# Designing a minibinder against a TY-Chap central domain-containing protein

The target is a TY-Chap central domain-containing protein from Cyanophyceae.

Target sequence: MKFKTSAQQICYDKIEPWVADICKDQYIPPSNLPIFIVPVGSATAMIEVLPWGETESVISAWSYVVTGADITPELMRFLLEQNFDLQFGAFSLDKDGDIRFQASLVGSSCDKNELETSVNAVLKVADDYDDRIIETWGGKRASDRLA

Starting binder sequence: GLDIEEILEYFRENVKDITEEQLEKIEDILKELAEEKDRKTASELAEEFAKEVAKILSDDDKSVITAMAYYIRVSMK

Structure prediction before any mutation:
């Protein structure tokens, strides 16, 4: 089932036309996950709508930054230090060790400008850091070329 | 896991003039990747998927291929 709560679905339906306008109808809404996959230039943003209890939702705007990096203590410390310095959002690691940058928004209070600004900021930070991480710890840019 | 039918339906809906021959080739790629899921990460499967499908489709389809590669990454973790 795509949505666990009605609040999650309400938020997803609210932001769908905003996502379409932001990416000029190039977004991709999988039928089985509460996520928009949003091409923006050569980058791709994820906009995920998560339940937060029964009556609220969280919009998670995120991007992969680097995949396949050597996840050393030094890299982990670097990412945490950047999280301290950044104005908004955070780096994280997923189960495969892929590095993400993500920001969370409260679903009920989010408007279009907040969503657009947050998505662009996430992509900007991901782009600002990808080469720096790769240079020292390896991996591939998340916006990796297909060929 | 890898939802082959979701991915194929997405290509049917979003790749202009896709042929059944192309869809069969994409399906074959996905079946081979599904056999490798226990020895490769979701990210490795997604990268291989994007690389192989790009050989079948055109540069105009890059955004659809990339989105489905990202779909593989998030759905298989």
């Amino acid at each position: 089932m795509k949505f666990k709560t009605s609040a999650q679905q309400i938020c997803y339906d609210k932001i769908e036309p905003w996502v379409a306008d932001i990416c000029k109808d190039q977004y991709i809404p999988p039928s089985n996950l509460p996520i928009f996959i949003v091409p923006v230039g050569s980058a791709t943003a994820m906009i995920e709508v998560l339940p937060w209890g029964e009556t609220e939702s969280v919009i998670s705007a995120w991007s992969y930054v680097v995949t396949g990096a050597d996840i050393t203590p030094e890299l982990m410390r670097f990412l945490l230090e950047q999280n301290f310095d950044l104005q908004f959002g955070a780096f994280s690691l997923d189960k495969d060790g892929d590095i993400r940058f993500q920001a969370s928004l409260v679903g009920s209070s989010c408007d279009k400008n907040e969503l657009e600004t947050s998505v662009n900021a996430v992509l900007k930070v991901a782009d600002d850091y990808d080469d720096r991480i790769i240079e020292t710890w390896g991996g591939k840019r998340a916006s990796d070329r297909l060929a | 896991g890898l939802d082959i039918e979701e991915i194929l339906e997405y290509f049917r809906e979003n790749v202009k003039d896709i042929t059944e021959e192309q869809l069969e080739k994409i399906e074959d790629i996905l079946k081979e990747l599904a056999e490798e899921k226990d020895r490769k990460t979701a990210s490795e499967l997604a990268e291989e998927f994007a690389k192989e499908v790009a050989k079948i489709l055109s540069d105009d389809d890059k955004s659809v291929i990339t989105a489905m590669a990202y779909y593989i990454r998030v759905s298989m973790k």

All structures and binding effects described here are computed predictions, not measurements.

## Step 1: T66I

The replacement T66I ranks better than the starting design and becomes the reference, on which further replacements are built. In binder helix 4, Ile66 only grazes the target's Thr44 and Leu146, as threonine did, and binder Tyr71 loses its hydrogen bond to target Asn32. The contacts do not explain the gain, though a nonpolar side chain may suit the neighborhood of Leu146.

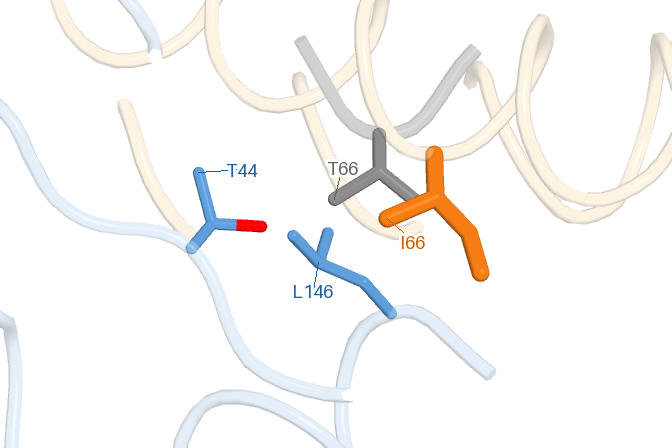
T66I beside target Thr44 and Leu146, with the old side chain in gray, the new one in orange and target residues in blue. The close-ups each come from a single predicted structure, whose polar contacts are dashed; the text counts only contacts that most of the models share.

## Step 2: A46F

A46F ranks about level with the reference and is not kept. In helix 3, Ala46 lightly touches target Leu146, whereas the larger phenylalanine rests against target Arg145. Binder Ser43 and Ala50 gain contacts, but Ala67, Ala69 and Tyr70 lose some, so gains along helix 3 may be offset along helix 4.

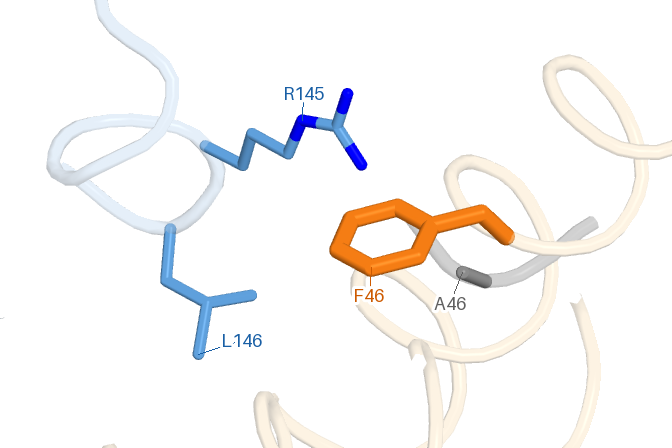
A46F with target Arg145 and Leu146.

## Step 3: Y10F/Y70M/S75D

Y10F/Y70M/S75D is expected to be a weaker binder and is dropped. In helix 1, Phe10 preserves the contact with target Ile28. In helix 4, Met70 keeps the target's Thr44 and Tyr64 but gives up tyrosine's packing against Met46 and Leu146, while Asp75 brings an unpaired charge near target Asn32 and Leu33. Either of the last two replacements could account for the loss.

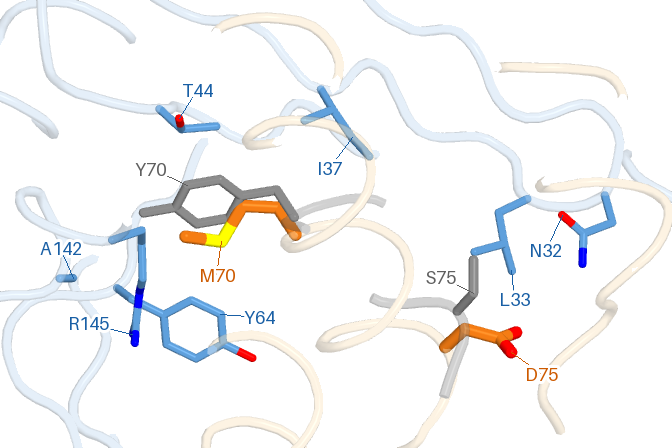
Y70M and S75D with target residues including Asn32, Leu33, Thr44 and Tyr64.

## Step 4: E6D/V74L

E6D/V74L ranks far worse, and the reference stands. Beforehand, Glu6 in helix 1 hydrogen-bonds to target Ser31, and Val74 in helix 4 nestles against the target's Ile35, Ile37 and Trp62. The variant cannot be placed reliably on the target, so it offers no contacts from which to judge either replacement.

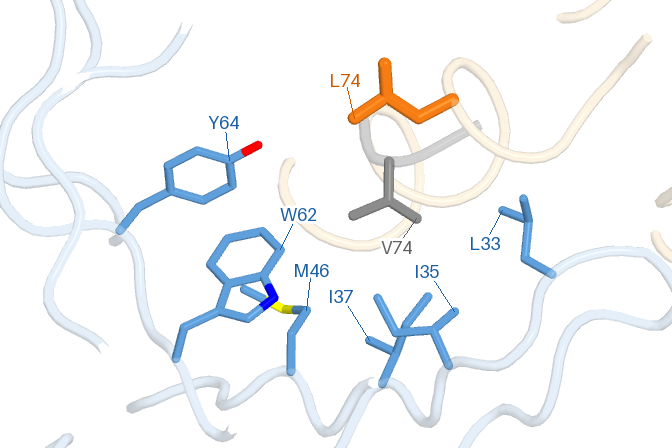
V74L, with the variant laid onto the earlier design's pose, near target Ile35, Ile37 and Trp62.

## Step 5: A67M/R73K

A67M/R73K is predicted to stabilize the complex greatly, and both helix 4 replacements carry forward. Ala67 reaches only target Ile28, whereas the long, flexible methionine also covers Ile37 and Pro39. Lys73 keeps arginine's contact with target Tyr64 and adds a salt bridge to Asp98. Fuller burial of a hydrophobic patch and better charge pairing probably both help, although their shares cannot be separated.

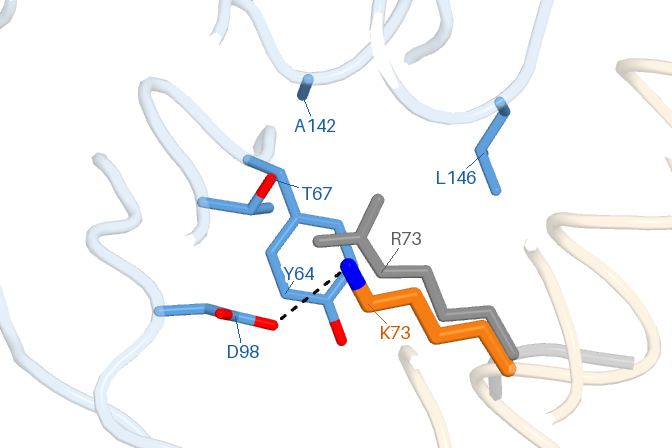
R73K with target residues including Tyr64, Thr67 and Asp98.

## Step 6: E6D

On its own, E6D ranks lower and is not adopted. Asp6 retains the hydrogen bonds to the backbone and side chain of target Ser31 but loses glutamate's packing against Pro30 and Ser31. Since the charge is unchanged, the missing methylene group is the likely cost in this setting.

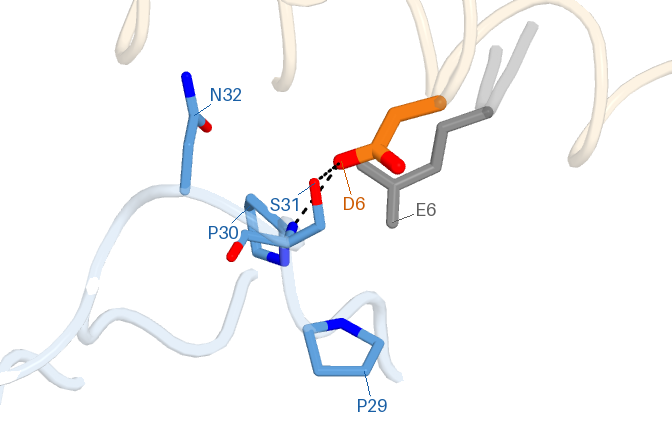
E6D beside target Pro29, Pro30, Ser31 and Asn32.

## Step 7: Y10H/T41S

Y10H/T41S is predicted to destabilize the complex and is set aside. His10 still lies against target Ile28, though with a smaller, more polar ring. In the loop before helix 3, Ser41 lacks threonine's methyl group and only brushes target Asp96, against which Thr41 packs. That looser fit may matter, but the histidine could also contribute.

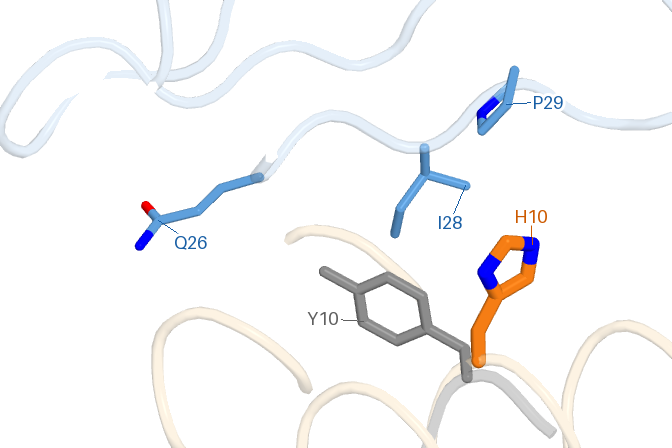
Y10H with target Gln26, Ile28 and Pro29.

## Step 8: K77Q

K77Q leaves the ranking essentially unchanged, so the reference stays. At the binder's C-terminus, Lys77 makes only slight contact with the target's Tyr64 and Asp94, whereas glutamine hydrogen-bonds to Asp94 and Asp96. Such bonds at a chain end may gain little over the bonds to water that they replace.

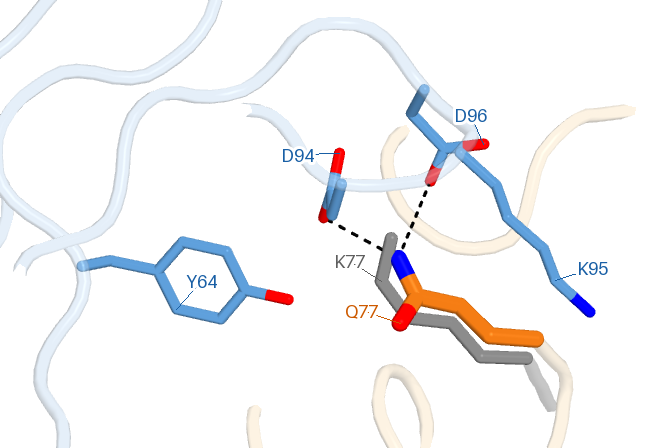
K77Q with target Tyr64, Asp94, Lys95 and Asp96.

## Step 9: T41S/K62R/S63Q

T41S/K62R/S63Q ranks worse and is discarded. Ser41 maintains the packing against target Asp96 this time. In helix 4, Arg62 merely skims target Ala147, as lysine did, and Gln63 comes just within reach of target Pro39 and Gly41. Neither long side chain finds a polar partner here, but the contacts give no clear cause for the decline.

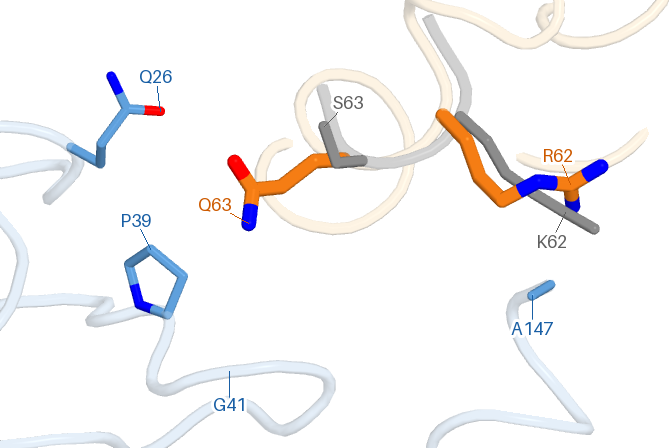
K62R and S63Q with target Gln26, Pro39, Gly41 and Ala147.

## Step 10: K73V

The K73V variant is expected to be a weaker binder, so Lys73 remains. Valine still meets target Tyr64 but cannot form the salt bridge to Asp98. Binder Tyr70 also loses its packing with Tyr64, and Ala50 with target Leu146. The result suggests that position 73 benefits from a positive charge placed to reach the target's acidic patch.

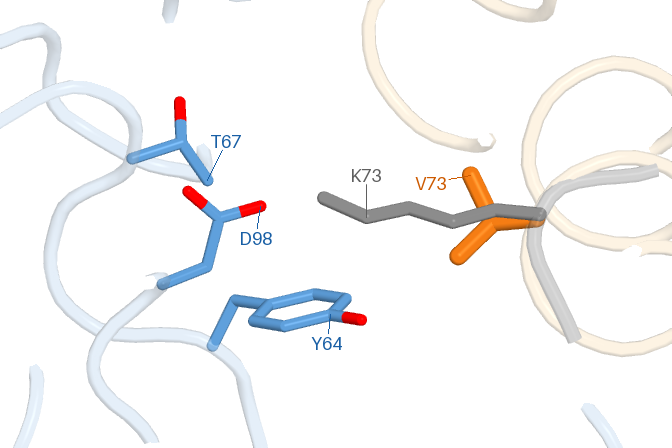
K73V with target Tyr64, Thr67 and Asp98.

## Step 11: A42N

A42N ranks lower than the reference and is not retained. At the start of helix 3, Ala42 hardly contacts target Asp96, while Asn42 hydrogen-bonds to it through the binder's backbone. That added bond does not explain a loss; asparagine's poorer helix propensity is one possible cause.

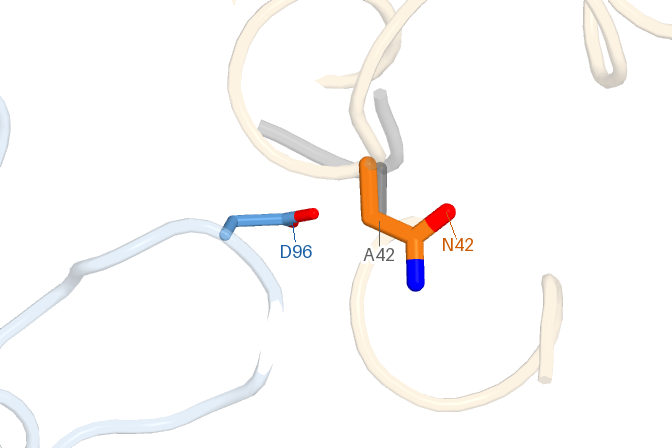
A42N next to target Asp96.

## Step 12: A50G/V74L/K77Q

A50G/V74L/K77Q ranks higher and becomes the reference. Gly50 in helix 3 largely releases target Leu146, Leu74 keeps target Trp62 but not Ile35, and Gln77 hydrogen-bonds to target Asp94. Elsewhere, binder Tyr10 gains packing and a hydrogen bond with target Pro29, and Met67 reaches target Gln26. Because K77Q alone was neutral, the gain may reflect a subtle reseating of the binder by the combination.

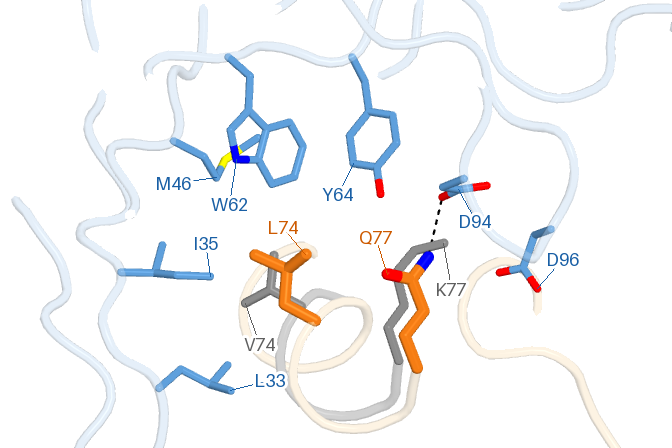
V74L and K77Q with target residues including Ile35, Trp62, Asp94 and Asp96.

## Step 13: M67T/Y70S

M67T/Y70S is predicted to destabilize the complex severely and is rejected. Met67 spans the target's Gln26, Ile28, Ile37 and Pro39, of which threonine holds only Ile28. Tyr70 covers the target's Ile37, Thr44, Met46, Tyr64 and Leu146, a surface that serine scarcely reaches. Shrinking both side chains probably hollows out the hydrophobic center of the interface, and a new salt bridge from binder Glu47 to target Lys140 does not compensate.

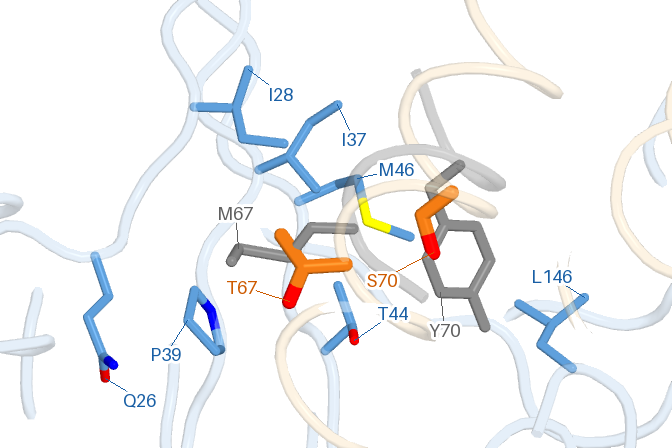
Y70S and M67T with target residues including Ile28, Ile37, Pro39, Thr44 and Met46.

## Step 14: Y10N/S63Q

Y10N/S63Q is expected to be a stronger binder and takes over as the reference. Asn10 gives up tyrosine's contacts with target Pro29 and most of its hold on Ile28. Gln63, however, reaches farther than serine, packing against target Pro39 and hydrogen-bonding to Thr44 and the backbone of Ala43. These bonds, absent in step 9, plausibly outweigh the loss on helix 1.

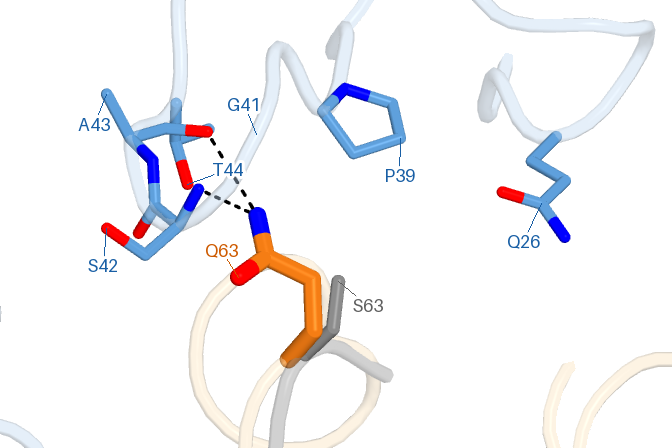
S63Q with target residues including Pro39, Ala43 and Thr44.

## Step 15: L74M/S75N

L74M/S75N ranks far lower, leaving the reference in place. Leu74 rests on target Trp62, but Met74 lies against Asp94 and Asp96 instead, and Asn75 has no lasting target contact. Binder Ser43, Lys62 and Ile66 also lose interactions. The binder appears to shift, exchanging a well-matched hydrophobic contact for a poor match between methionine and carboxylates.

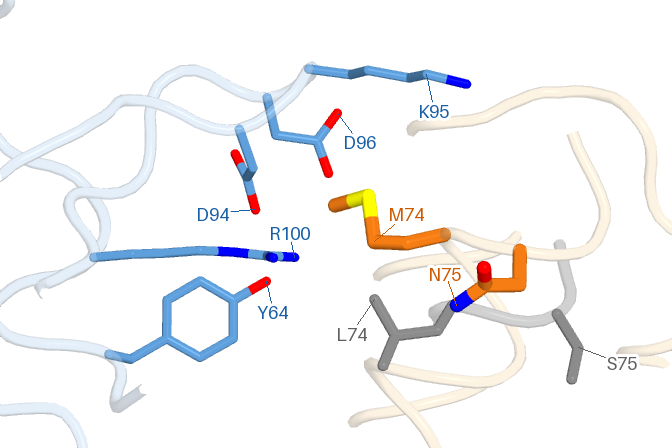
L74M and S75N, with the old binder laid onto the new pose, near target Tyr64, Asp94 and Asp96.

## Step 16: E13R/Y70L

E13R/Y70L ranks about the same and is not carried forward. Position 13 in helix 1 makes no stable target contact with either side chain. Leu70 loses the target's Ile37 and Leu146 but keeps Thr44, Met46 and Tyr64. Unlike the methionine and serine tried earlier, it still covers Met46, which suggests that hydrophobic fit matters more here than an aromatic ring.

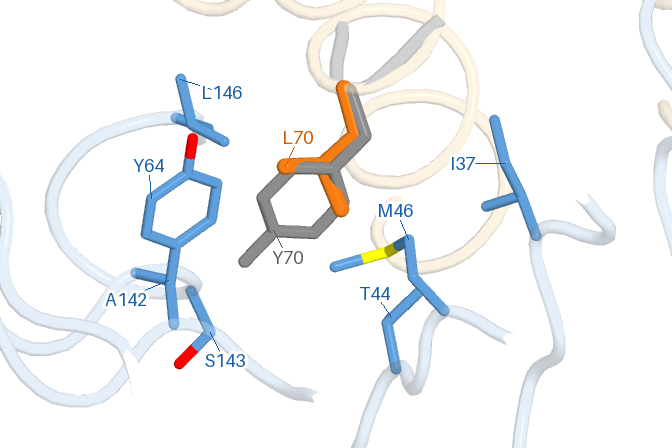
Y70L with target residues including Ile37, Thr44, Met46 and Tyr64.

## Step 17: E6D/N14L/K62R

E6D/N14L/K62R is predicted to stabilize the complex, and all three replacements enter the reference. In helix 1, Leu14 packs against the target's Gln26 and Ile28, where asparagine had no lasting contact. Arg62 keeps lysine's packing on target Ala147 and adds a salt bridge to Asp144 and hydrogen bonds to the Ser143 and Ala147 backbones.

Asp6 loses the bond to the side chain of target Ser31, which binder Asp3 now engages. Since E6D alone ranked lower, Leu14 and Arg62 are the likelier sources of the gain, though neither is isolated.

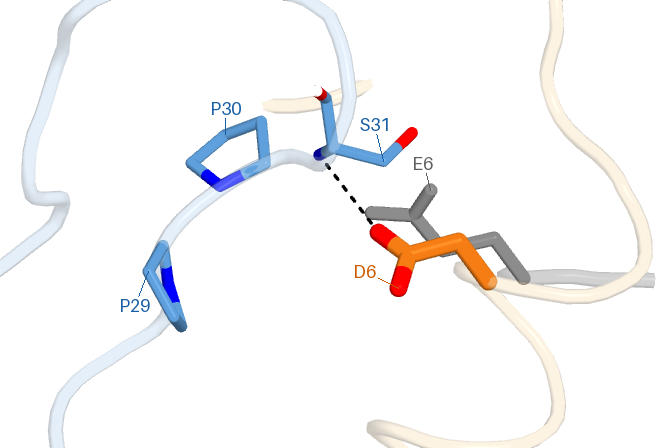
E6D with target Pro29, Pro30 and Ser31.

## Step 18: E13R/A54S/Y70L

E13R/A54S/Y70L ranks on a par with the reference, which is retained. Arg13 now hydrogen-bonds to the backbone of target Asp25 and Tyr27, and Ser54 in helix 3 grazes target Ala147. Leu70 keeps all of tyrosine's partners except target Ile37, while binder Leu74 loses target Ile35. The added polar bonds and reduced packing may roughly cancel.

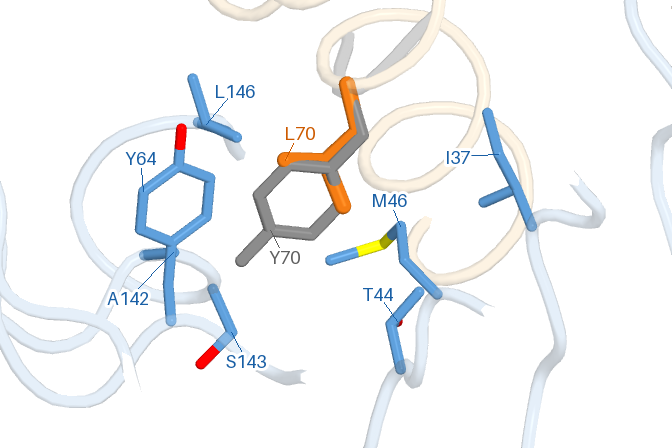
Y70L among target residues including Thr44, Met46, Tyr64 and Leu146.

## Step 19: Q63N/M68Y/Y71M

Q63N/M68Y/Y71M is expected to be a much weaker binder and is dropped. Asn63, a methylene shorter than glutamine, loses the hydrogen bonds to target Ala43 and Thr44. Farther along helix 4, Tyr68 meets target Ile28 as methionine did. Met71 keeps target Pro30 and Ile37 but loses Ile28 and the bond to the Ser31 backbone. Binder Asp3 and Asp6 also lose bonds to Ser31, so disruption of both polar anchors is a likely cause.

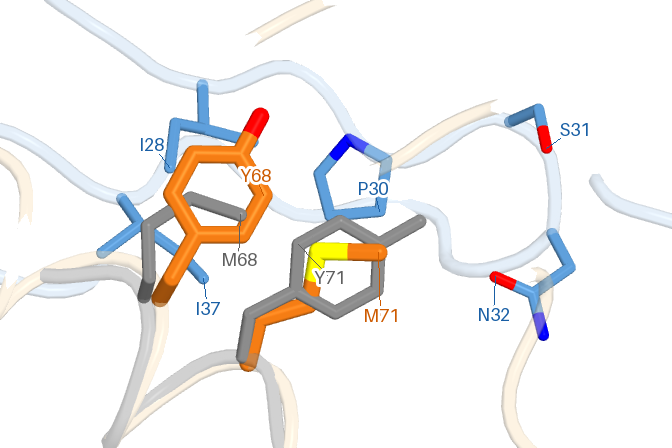
Y71M and M68Y with target Ile28, Pro30, Ser31, Asn32 and Ile37.

## The final design and what the target favors

The best design is the reference from step 17. It carries E6D/Y10N/N14L/A50G/K62R/S63Q/T66I/A67M/R73K/V74L/K77Q, ranks far better than the start and has a confidently predicted interface.

Final binder sequence: GLDIEDILENFRELVKDITEEQLEKIEDILKELAEEKDRKTASELAEEFGKEVAKILSDDDRQVIIMMAYYIKLSMQ

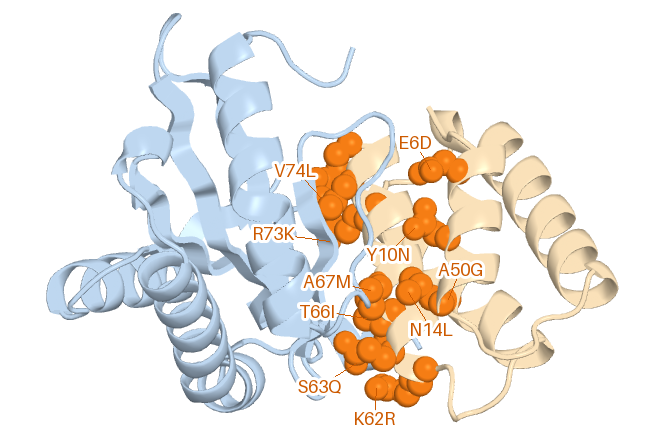
The whole final complex, with the target in pale blue, the binder in pale orange and side chains that differ from the start as orange spheres.

The predictions favor an interface carried by large hydrophobic side chains on binder helix 4. Met67 and Tyr71 cover the target's surface around Ile28 and Ile37, Ile66 lies against Leu146, and Leu74 meets Ile35 and Trp62. Binder position 70 suits tyrosine, or apparently leucine, spanning target Thr44, Met46 and Tyr64. Leu14 extends the nonpolar face from helix 1.

Around this center, the predictions favor polar side chains that reach specific partners: Arg62 for target Asp144 and the nearby backbone, Gln63 for target Ala43 and Thr44, and Lys73 for target Asp94 and Asp98. Binder Asp3, Asp6 and Tyr71 hold target Ser31.

They disfavor valine at 73 and, in the combinations tried, small polar residues at 67 and 70, a shortened amide at 63, and methionine at 70, 71 or 74. Extra hydrogen bonds from positions 13, 42 or 77 bring no evident benefit by themselves. Context matters as well: E6D, K62R, S63Q and V74L each appear in both lower- and higher-ranking variants, so a replacement is best judged together with the side chains that accompany it.